Side-chain replacements in a minibinder against a clostridial HIT family protein

The target was a HIT family protein from Clostridia, or possibly one domain of it.

Target sequence: MNCKYCQKRDYLLENEFAYAKFDTNPTTPGHMLIVPKRHVTDYNYLTEQEKEAMHQLVDMSKDALAGIYNPSDYNLSMNVCEANGQAEHLYFNLIPKYVEAENTNTEIA

Starting binder sequence: SNKFNFDPKGYKRFIFPYDEKLGVRVVALVSGDQALIFIGADEEISEKEQEKIAEEVVEKLYKEYGIKIKNVEIHFPLLPQ

Predicted starting complex, target first:
């Protein structure tokens, strides 16, 4: 199977069932992928142990990102199978959110 | 190969203030005598500089918290351009 996510390359964190890496094309600074080691294509096929392992890495990634990027919040999502672009290996997207710097031409309605 | 055996279930987070001189922020995740050190920088820095920063972190962990680190893994996340 020629799945790029089955091969742990350039990862930062791992545990028994999952690993975490930075996205090479990040949506925001610090965008991370949380990837199960097993080739799973649907969230409902994850074992409970795999789900726990992935969420453990989400928490650990947030701890690392907080001190580096100081984000205001996070978006957590997963890839979905769509027409034409069927996802073959499930992963979570952990995407930091940032509050824009306040400026003088703001929201006074 | 992975010769670093960090326990992801029981760690403490240490945040080091932004260093304006070096342009870096540092977070250490520590479990026992092992540390994962994340260095966030405004620009790329050499491996030699990364190692120097990690040594300073290890020294601060000892002096300020009494924690002796025996194994370090350095992560230098590349920032988007």
């Amino acid at each position: 199977m020629n799945c790029k996510y089955c091969q742990k390359r350039d990862y930062l964190l791992e545990n028994e069932f999952a690993y975490a890496k930075f996205d090479t094309n990040p949506t925001t600074p610090g965008h991370m992928l949380i990837v199960p080691k097993r080739h799973v294509t649907d969230y409902n096929y994850l074992t409970e142990q795999e789900k726990e392992a992935m969420h453990q890495l989400v928490d650990m990634s947030k701890d690392a990102l907080a001190g580096i990027y100081n984000p205001s919040d996070y978006n957590l999502s997963m890839n979905v199978c769509e027409a034409n672009g069927q996802a073959e290996h499930l992963y979570f997207n952990l995407i930091p959110k940032y509050v824009e710097a306040e400026n003088t031409n703001t929201e006074i309605a | 190969s992975n010769k670093f055996n960090f326990d992801p279930k029981g760690y403490k987070r240490f945040i080091f203030p932004y260093d304006e001189k070096l342009g870096v922020r540092v977070v250490a995740l520590v479990s026992g005598d092992q540390a994962l050190i994340f260095i966030g920088a405004d620009e790329e820095i050499s491996e030699k500089e990364q190692e120097k920063i990690a040594e300073e972190v290890v020294e601060k962990l000892y002096k300020e918290y009494g924690i002796k680190i025996k194994n370090v893994e350095i992560h230098f996340p590349l920032l988007p351009q």

All structures and binding outcomes described here came from computed models, not from measurements.

The first candidate was Lys9Ile, at a binder loop residue that only grazed the target's Gln56. Predicted binding was essentially unchanged, and the replacement was not kept. Isoleucine made no lasting contact, and the lysine had apparently contributed little.

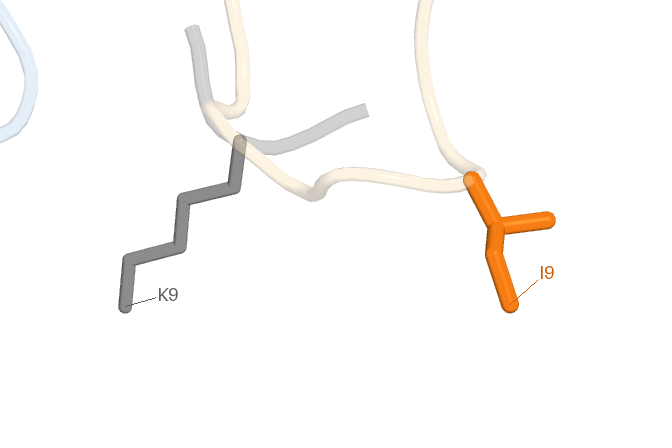
Lys9Ile, with the old binder overlaid on the new pose and no target residue near enough to draw; close-ups show old side chains in gray, new ones in orange and target residues in blue. The close-ups each come from a single predicted structure, whose polar contacts are dashed; the text follows the consensus of the predictions, so the two can differ.

Leu29Ile altered a residue in the binder's second strand that lay against the target's Met60. The calculation disfavored it, and the binder could no longer be placed reliably. Both side chains are hydrophobic, so the difference was probably shape, since isoleucine branches closer to the backbone.

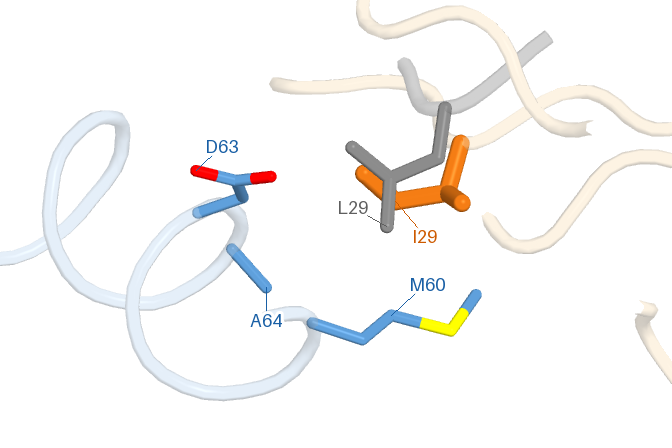
Leu29Ile, with target Met60, Asp63 and Ala64.

Phe38Ala came next, in the third strand, where the ring nestled among the target's Leu12, Leu13, Ala64 and Ile68. This was expected to hurt binding. No dependable pose emerged, plausibly because a methyl group could not cover that nonpolar patch.

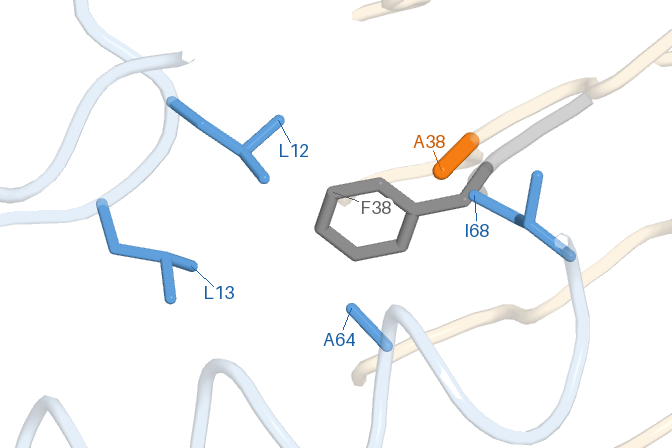
Phe38Ala, with target Leu12, Leu13, Ala64 and Ile68.

Leu29Lys returned to the leucine that met the target's Met60. Predicted binding was reduced, and the binder's position became uncertain. A charged amine was probably a poor match for the methionine, even with the target's Asp63 nearby.

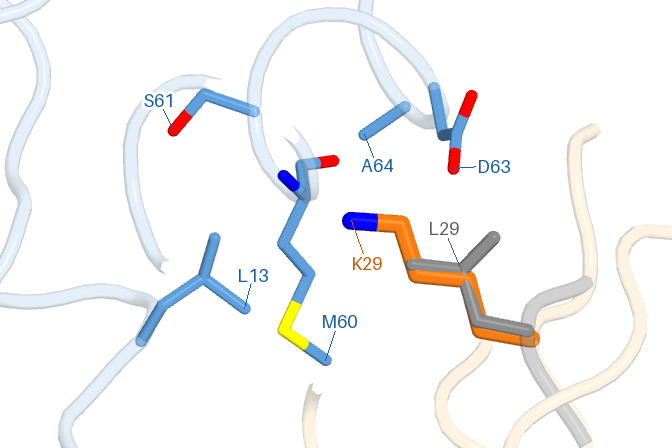
Leu29Lys, overlaid on the earlier pose, with target Leu13, Met60, Ser61, Asp63 and Ala64.

Ile15Asp changed a first-strand residue that just brushed the target's Gly67. The calculation favored it, and this candidate became the best design so far. The aspartate had no persistent partner, and binder His75 lost its hydrogen bond to the backbone of target Leu12, so the contacts did not explain the gain.

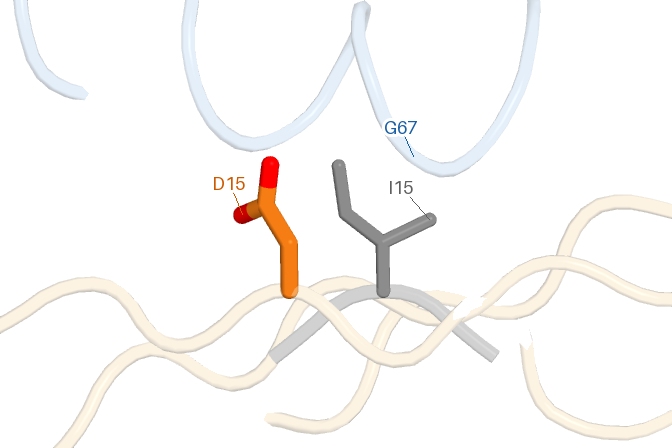
Ile15Asp, with target Gly67.

On that background, Pro8Asn replaced a loop proline that now rested against the target's Asn15 and Gln56. Predicted binding stayed about level, and proline was retained. The asparagine only skimmed target Asn15, Ala53 and Gln56, while binder Lys3 picked up a contact with target Tyr11. Its amide apparently found no good hydrogen-bonding geometry.

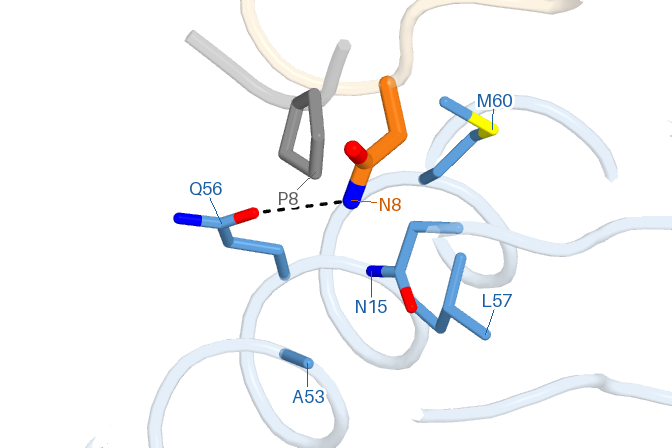
Pro8Asn, with target Asn15, Ala53, Gln56, Leu57 and Met60.

Phe38Leu exchanged the ring, which in this design touched the target's Leu12, Ala64 and Ile68, for an aliphatic side chain. The calculation showed no real preference, so phenylalanine stayed. Leucine kept those partners and reached target Phe22, and binder Leu36 gained a contact with Leu12. Nonpolar bulk seemed to matter more here than aromaticity.

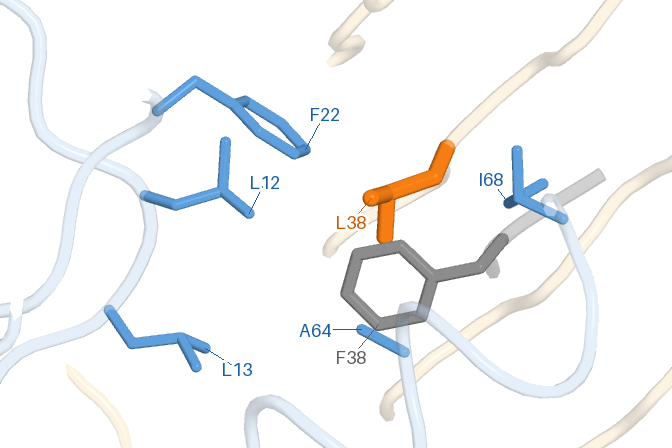
Phe38Leu, with target Leu12, Leu13, Phe22, Ala64 and Ile68.

Pro8Thr revisited the proline beside the target's Asn15 and Gln56. It was predicted to boost binding greatly, and it joined Asp15 in the best design so far. Threonine hydrogen-bonded to both target residues and fitted against Asn15, Leu57 and Met60. Nearby, binder Lys9 settled against Gln56, and binder Tyr11 gained hydrogen bonds to the backbone of target Asp59 and Met60. Since asparagine had made no difference, simply removing the proline was an unlikely explanation. Threonine's compact pairing of a hydroxyl and a methyl probably suited this partly polar, partly greasy spot.

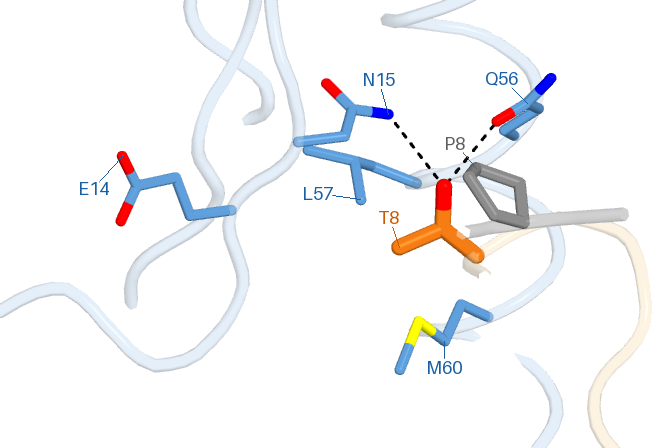
Pro8Thr, with target Glu14, Asn15, Gln56, Leu57 and Met60.

Tyr11Pro removed the binder's loop tyrosine, which leaned on the target's Met60 and Asp63 and hydrogen-bonded to Asp63 and to the backbone of Asp59 and Met60. Predicted binding fell sharply. The model gave no trustworthy arrangement of the complex, presumably because proline offered neither the broad ring nor the hydroxyl, and it may also have distorted the loop.

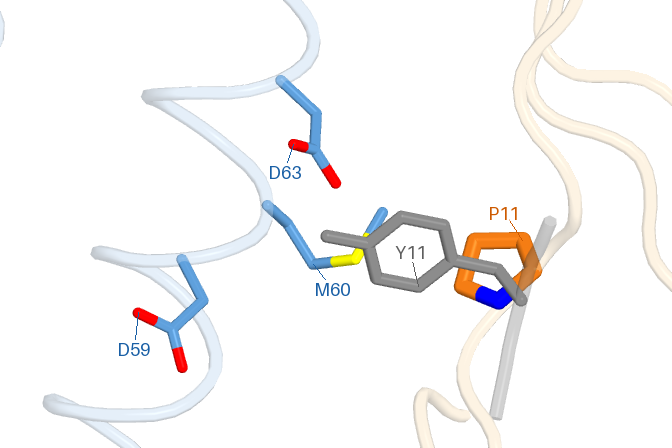
Tyr11Pro, with target Asp59, Met60 and Asp63.

Leu29Glu put an acid in place of the leucine adjoining the target's Met60. The replacement was expected to hurt. Glutamate still touched Met60 and made a hydrogen bond to the backbone of target Ala64, but it sat close to the like charge of Asp63. Repulsion may have added to the cost, although the results with isoleucine and lysine suggested that leucine's particular fit was the common loss.

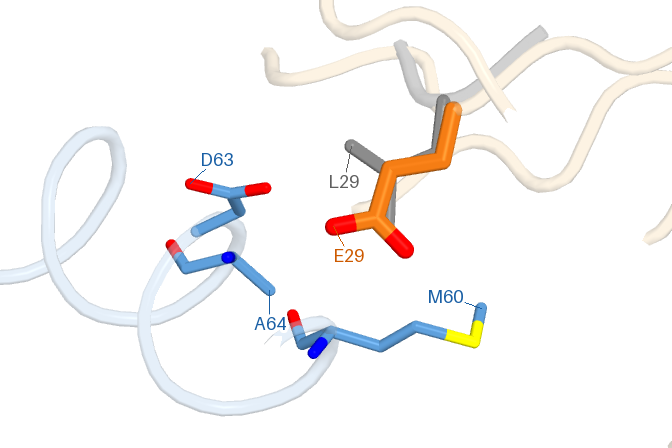
Leu29Glu, with target Met60, Asp63 and Ala64.

Arg13Leu changed a first-strand arginine that lay along the target's Asp63 and formed a salt bridge with it. The calculation disfavored this candidate. Leucine still reached Asp63 but could not pair with its charge, the likely reason for the decline. Binder Tyr11 also lost its hydrogen bond to the backbone of target Asp59.

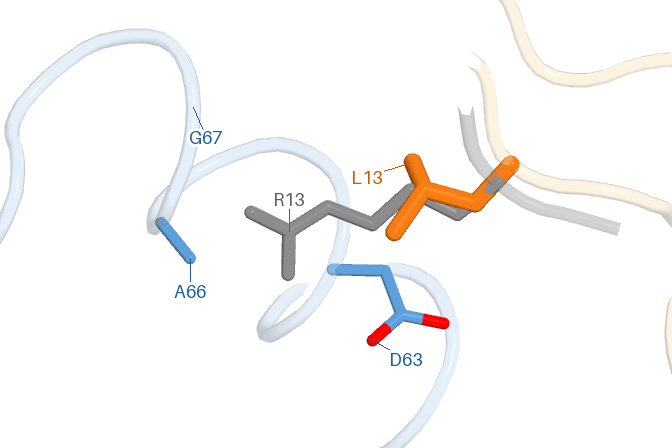
Arg13Leu, with target Asp63, Ala66 and Gly67.

Phe38Asn introduced a small amide where the ring met the target's Leu12, Leu13, Ala64 and Ile68. It was predicted to diminish binding. Of those partners asparagine kept only Ile68, and a new contact between binder Pro77 and target Tyr69 did not make up the difference. As with alanine, much of the hydrophobic patch was probably left uncovered.

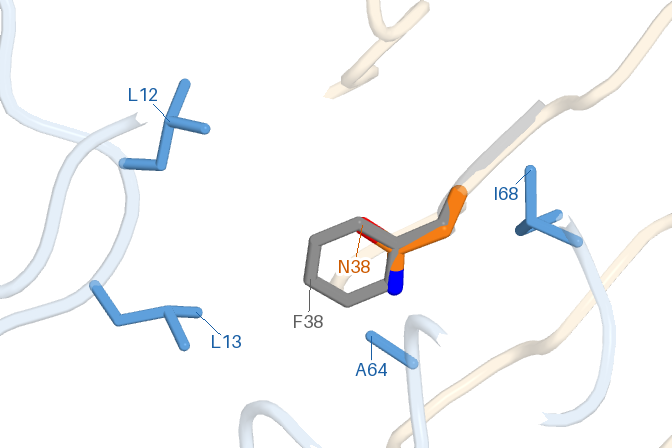
Phe38Asn, with target Leu12, Leu13, Ala64 and Ile68.

Asn2Asp, near the binder's amino terminus, altered a residue in contact with the target's Glu14. There was no appreciable change in predicted binding, and asparagine remained. The aspartate did not hold the contact, perhaps because both side chains were now acidic, but that interaction seemed dispensable.

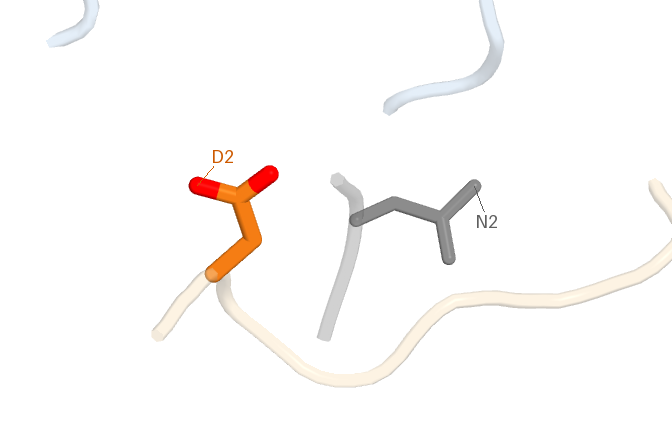
Asn2Asp, with the old binder overlaid on the new pose and no target residue near enough to draw.

Tyr11Leu again replaced the binder tyrosine that engaged the target's Asp59, Met60 and Asp63. The calculation strongly disfavored it, and the binding mode was left unresolved. Leucine lacks proline's backbone restrictions, so the two results together pointed to the loss of tyrosine's ring and hydroxyl, without separating their contributions.

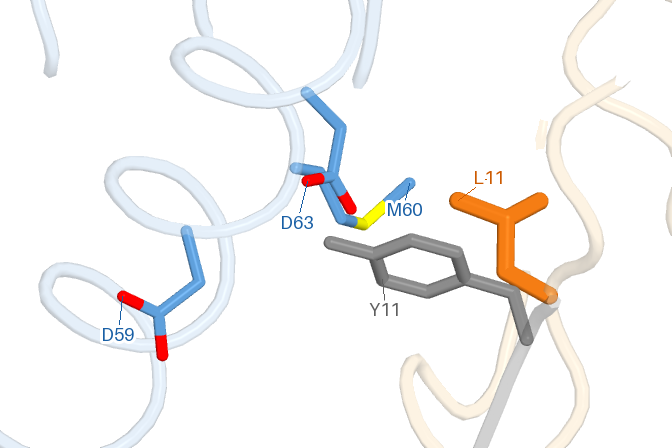
Tyr11Leu, with target Asp59, Met60 and Asp63.

Phe38Asp placed a carboxylate at the position facing the target's Leu12, Leu13, Ala64 and Ile68. Predicted binding was severely reduced, with no convincing placement of the binder. Aspartate probably combined the drawback of a small side chain with the cost of stripping water from a charge against a nonpolar surface.

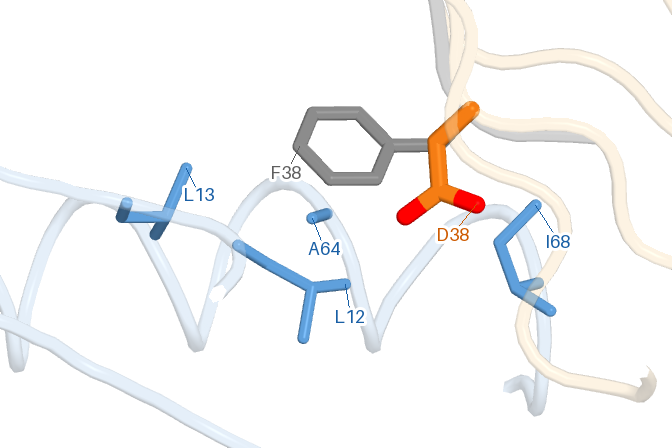
Phe38Asp, overlaid on the earlier pose, with target Leu12, Leu13, Ala64 and Ile68.

Pro77Ile changed a fourth-strand proline that touched the target's Phe22. This was expected to help, and it was added to the best design so far. Isoleucine held on to Phe22 and also reached target Ile68 and Tyr69. A larger hydrophobic side chain likely filled this site more fully, and isoleucine generally suits a strand better than proline does.

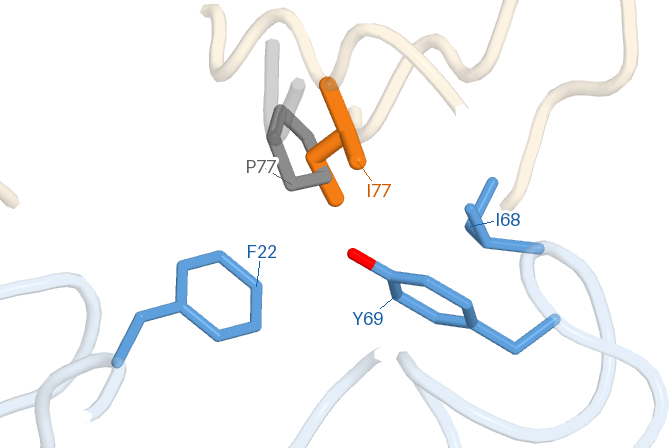
Pro77Ile, with target Phe22, Ile68 and Tyr69.

Tyr18Glu replaced a binder loop residue that had no consistent partner on the target. Predicted binding was about the same, and the replacement was not adopted. Glutamate found no partner either, as would fit a position outside the interface.

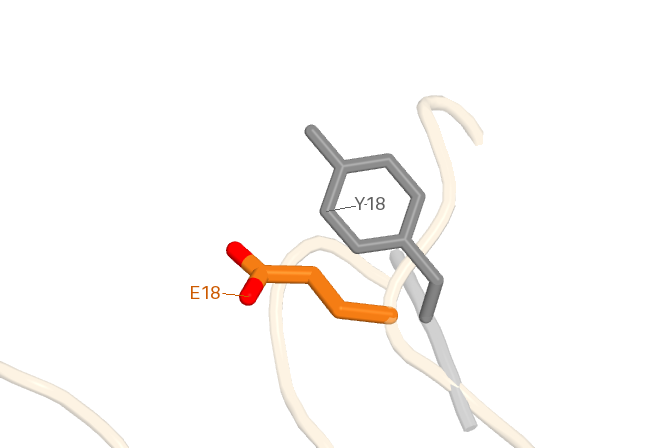
Tyr18Glu, with no target residue near enough to draw.

The best design overall carried Pro8Thr/Ile15Asp/Pro77Ile. Its predicted binding was much improved over that of the starting binder, and its interface was modelled with confidence.

Final binder sequence: SNKFNFDTKGYKRFDFPYDEKLGVRVVALVSGDQALIFIGADEEISEKEQEKIAEEVVEKLYKEYGIKIKNVEIHFILLPQ

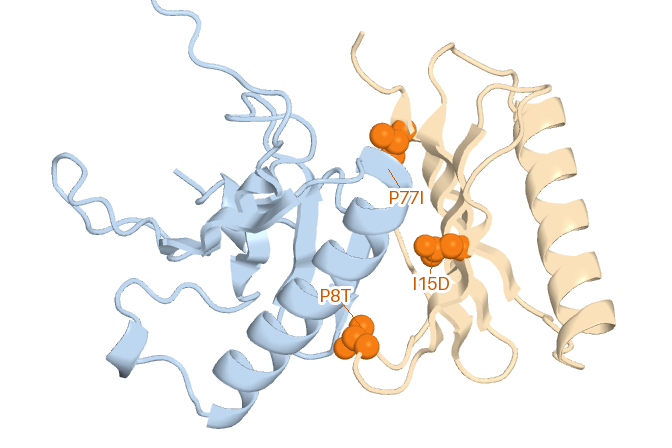
The whole final complex, with the target in pale blue, the binder in pale orange and the side chains that differ from the start as orange spheres.

Taken together, the predictions favored a binder that covered the target's nonpolar surface and supplied well-placed polar partners alongside it. Binder position 38 needed a large hydrophobe, phenylalanine or leucine, against target Leu12, Leu13, Ala64 and Ile68. Isoleucine at 77 extended that coverage across Phe22, Ile68 and Tyr69, and position 29 preferred leucine against Met60. Among the polar contacts, the calculation favored threonine at 8 for target Asn15 and Gln56, tyrosine at 11 for Met60 and Asp63, and arginine at 13 to pair with Asp63. Aspartate was preferred to isoleucine at 15 for no evident reason, while the replacements tried at 2, 9 and 18 mattered little. The changes to avoid, according to the predictions, were a small or polar side chain at 38, a charge or an isoleucine at 29, and the loss of either binder residue that engaged Asp63, Tyr11 or Arg13.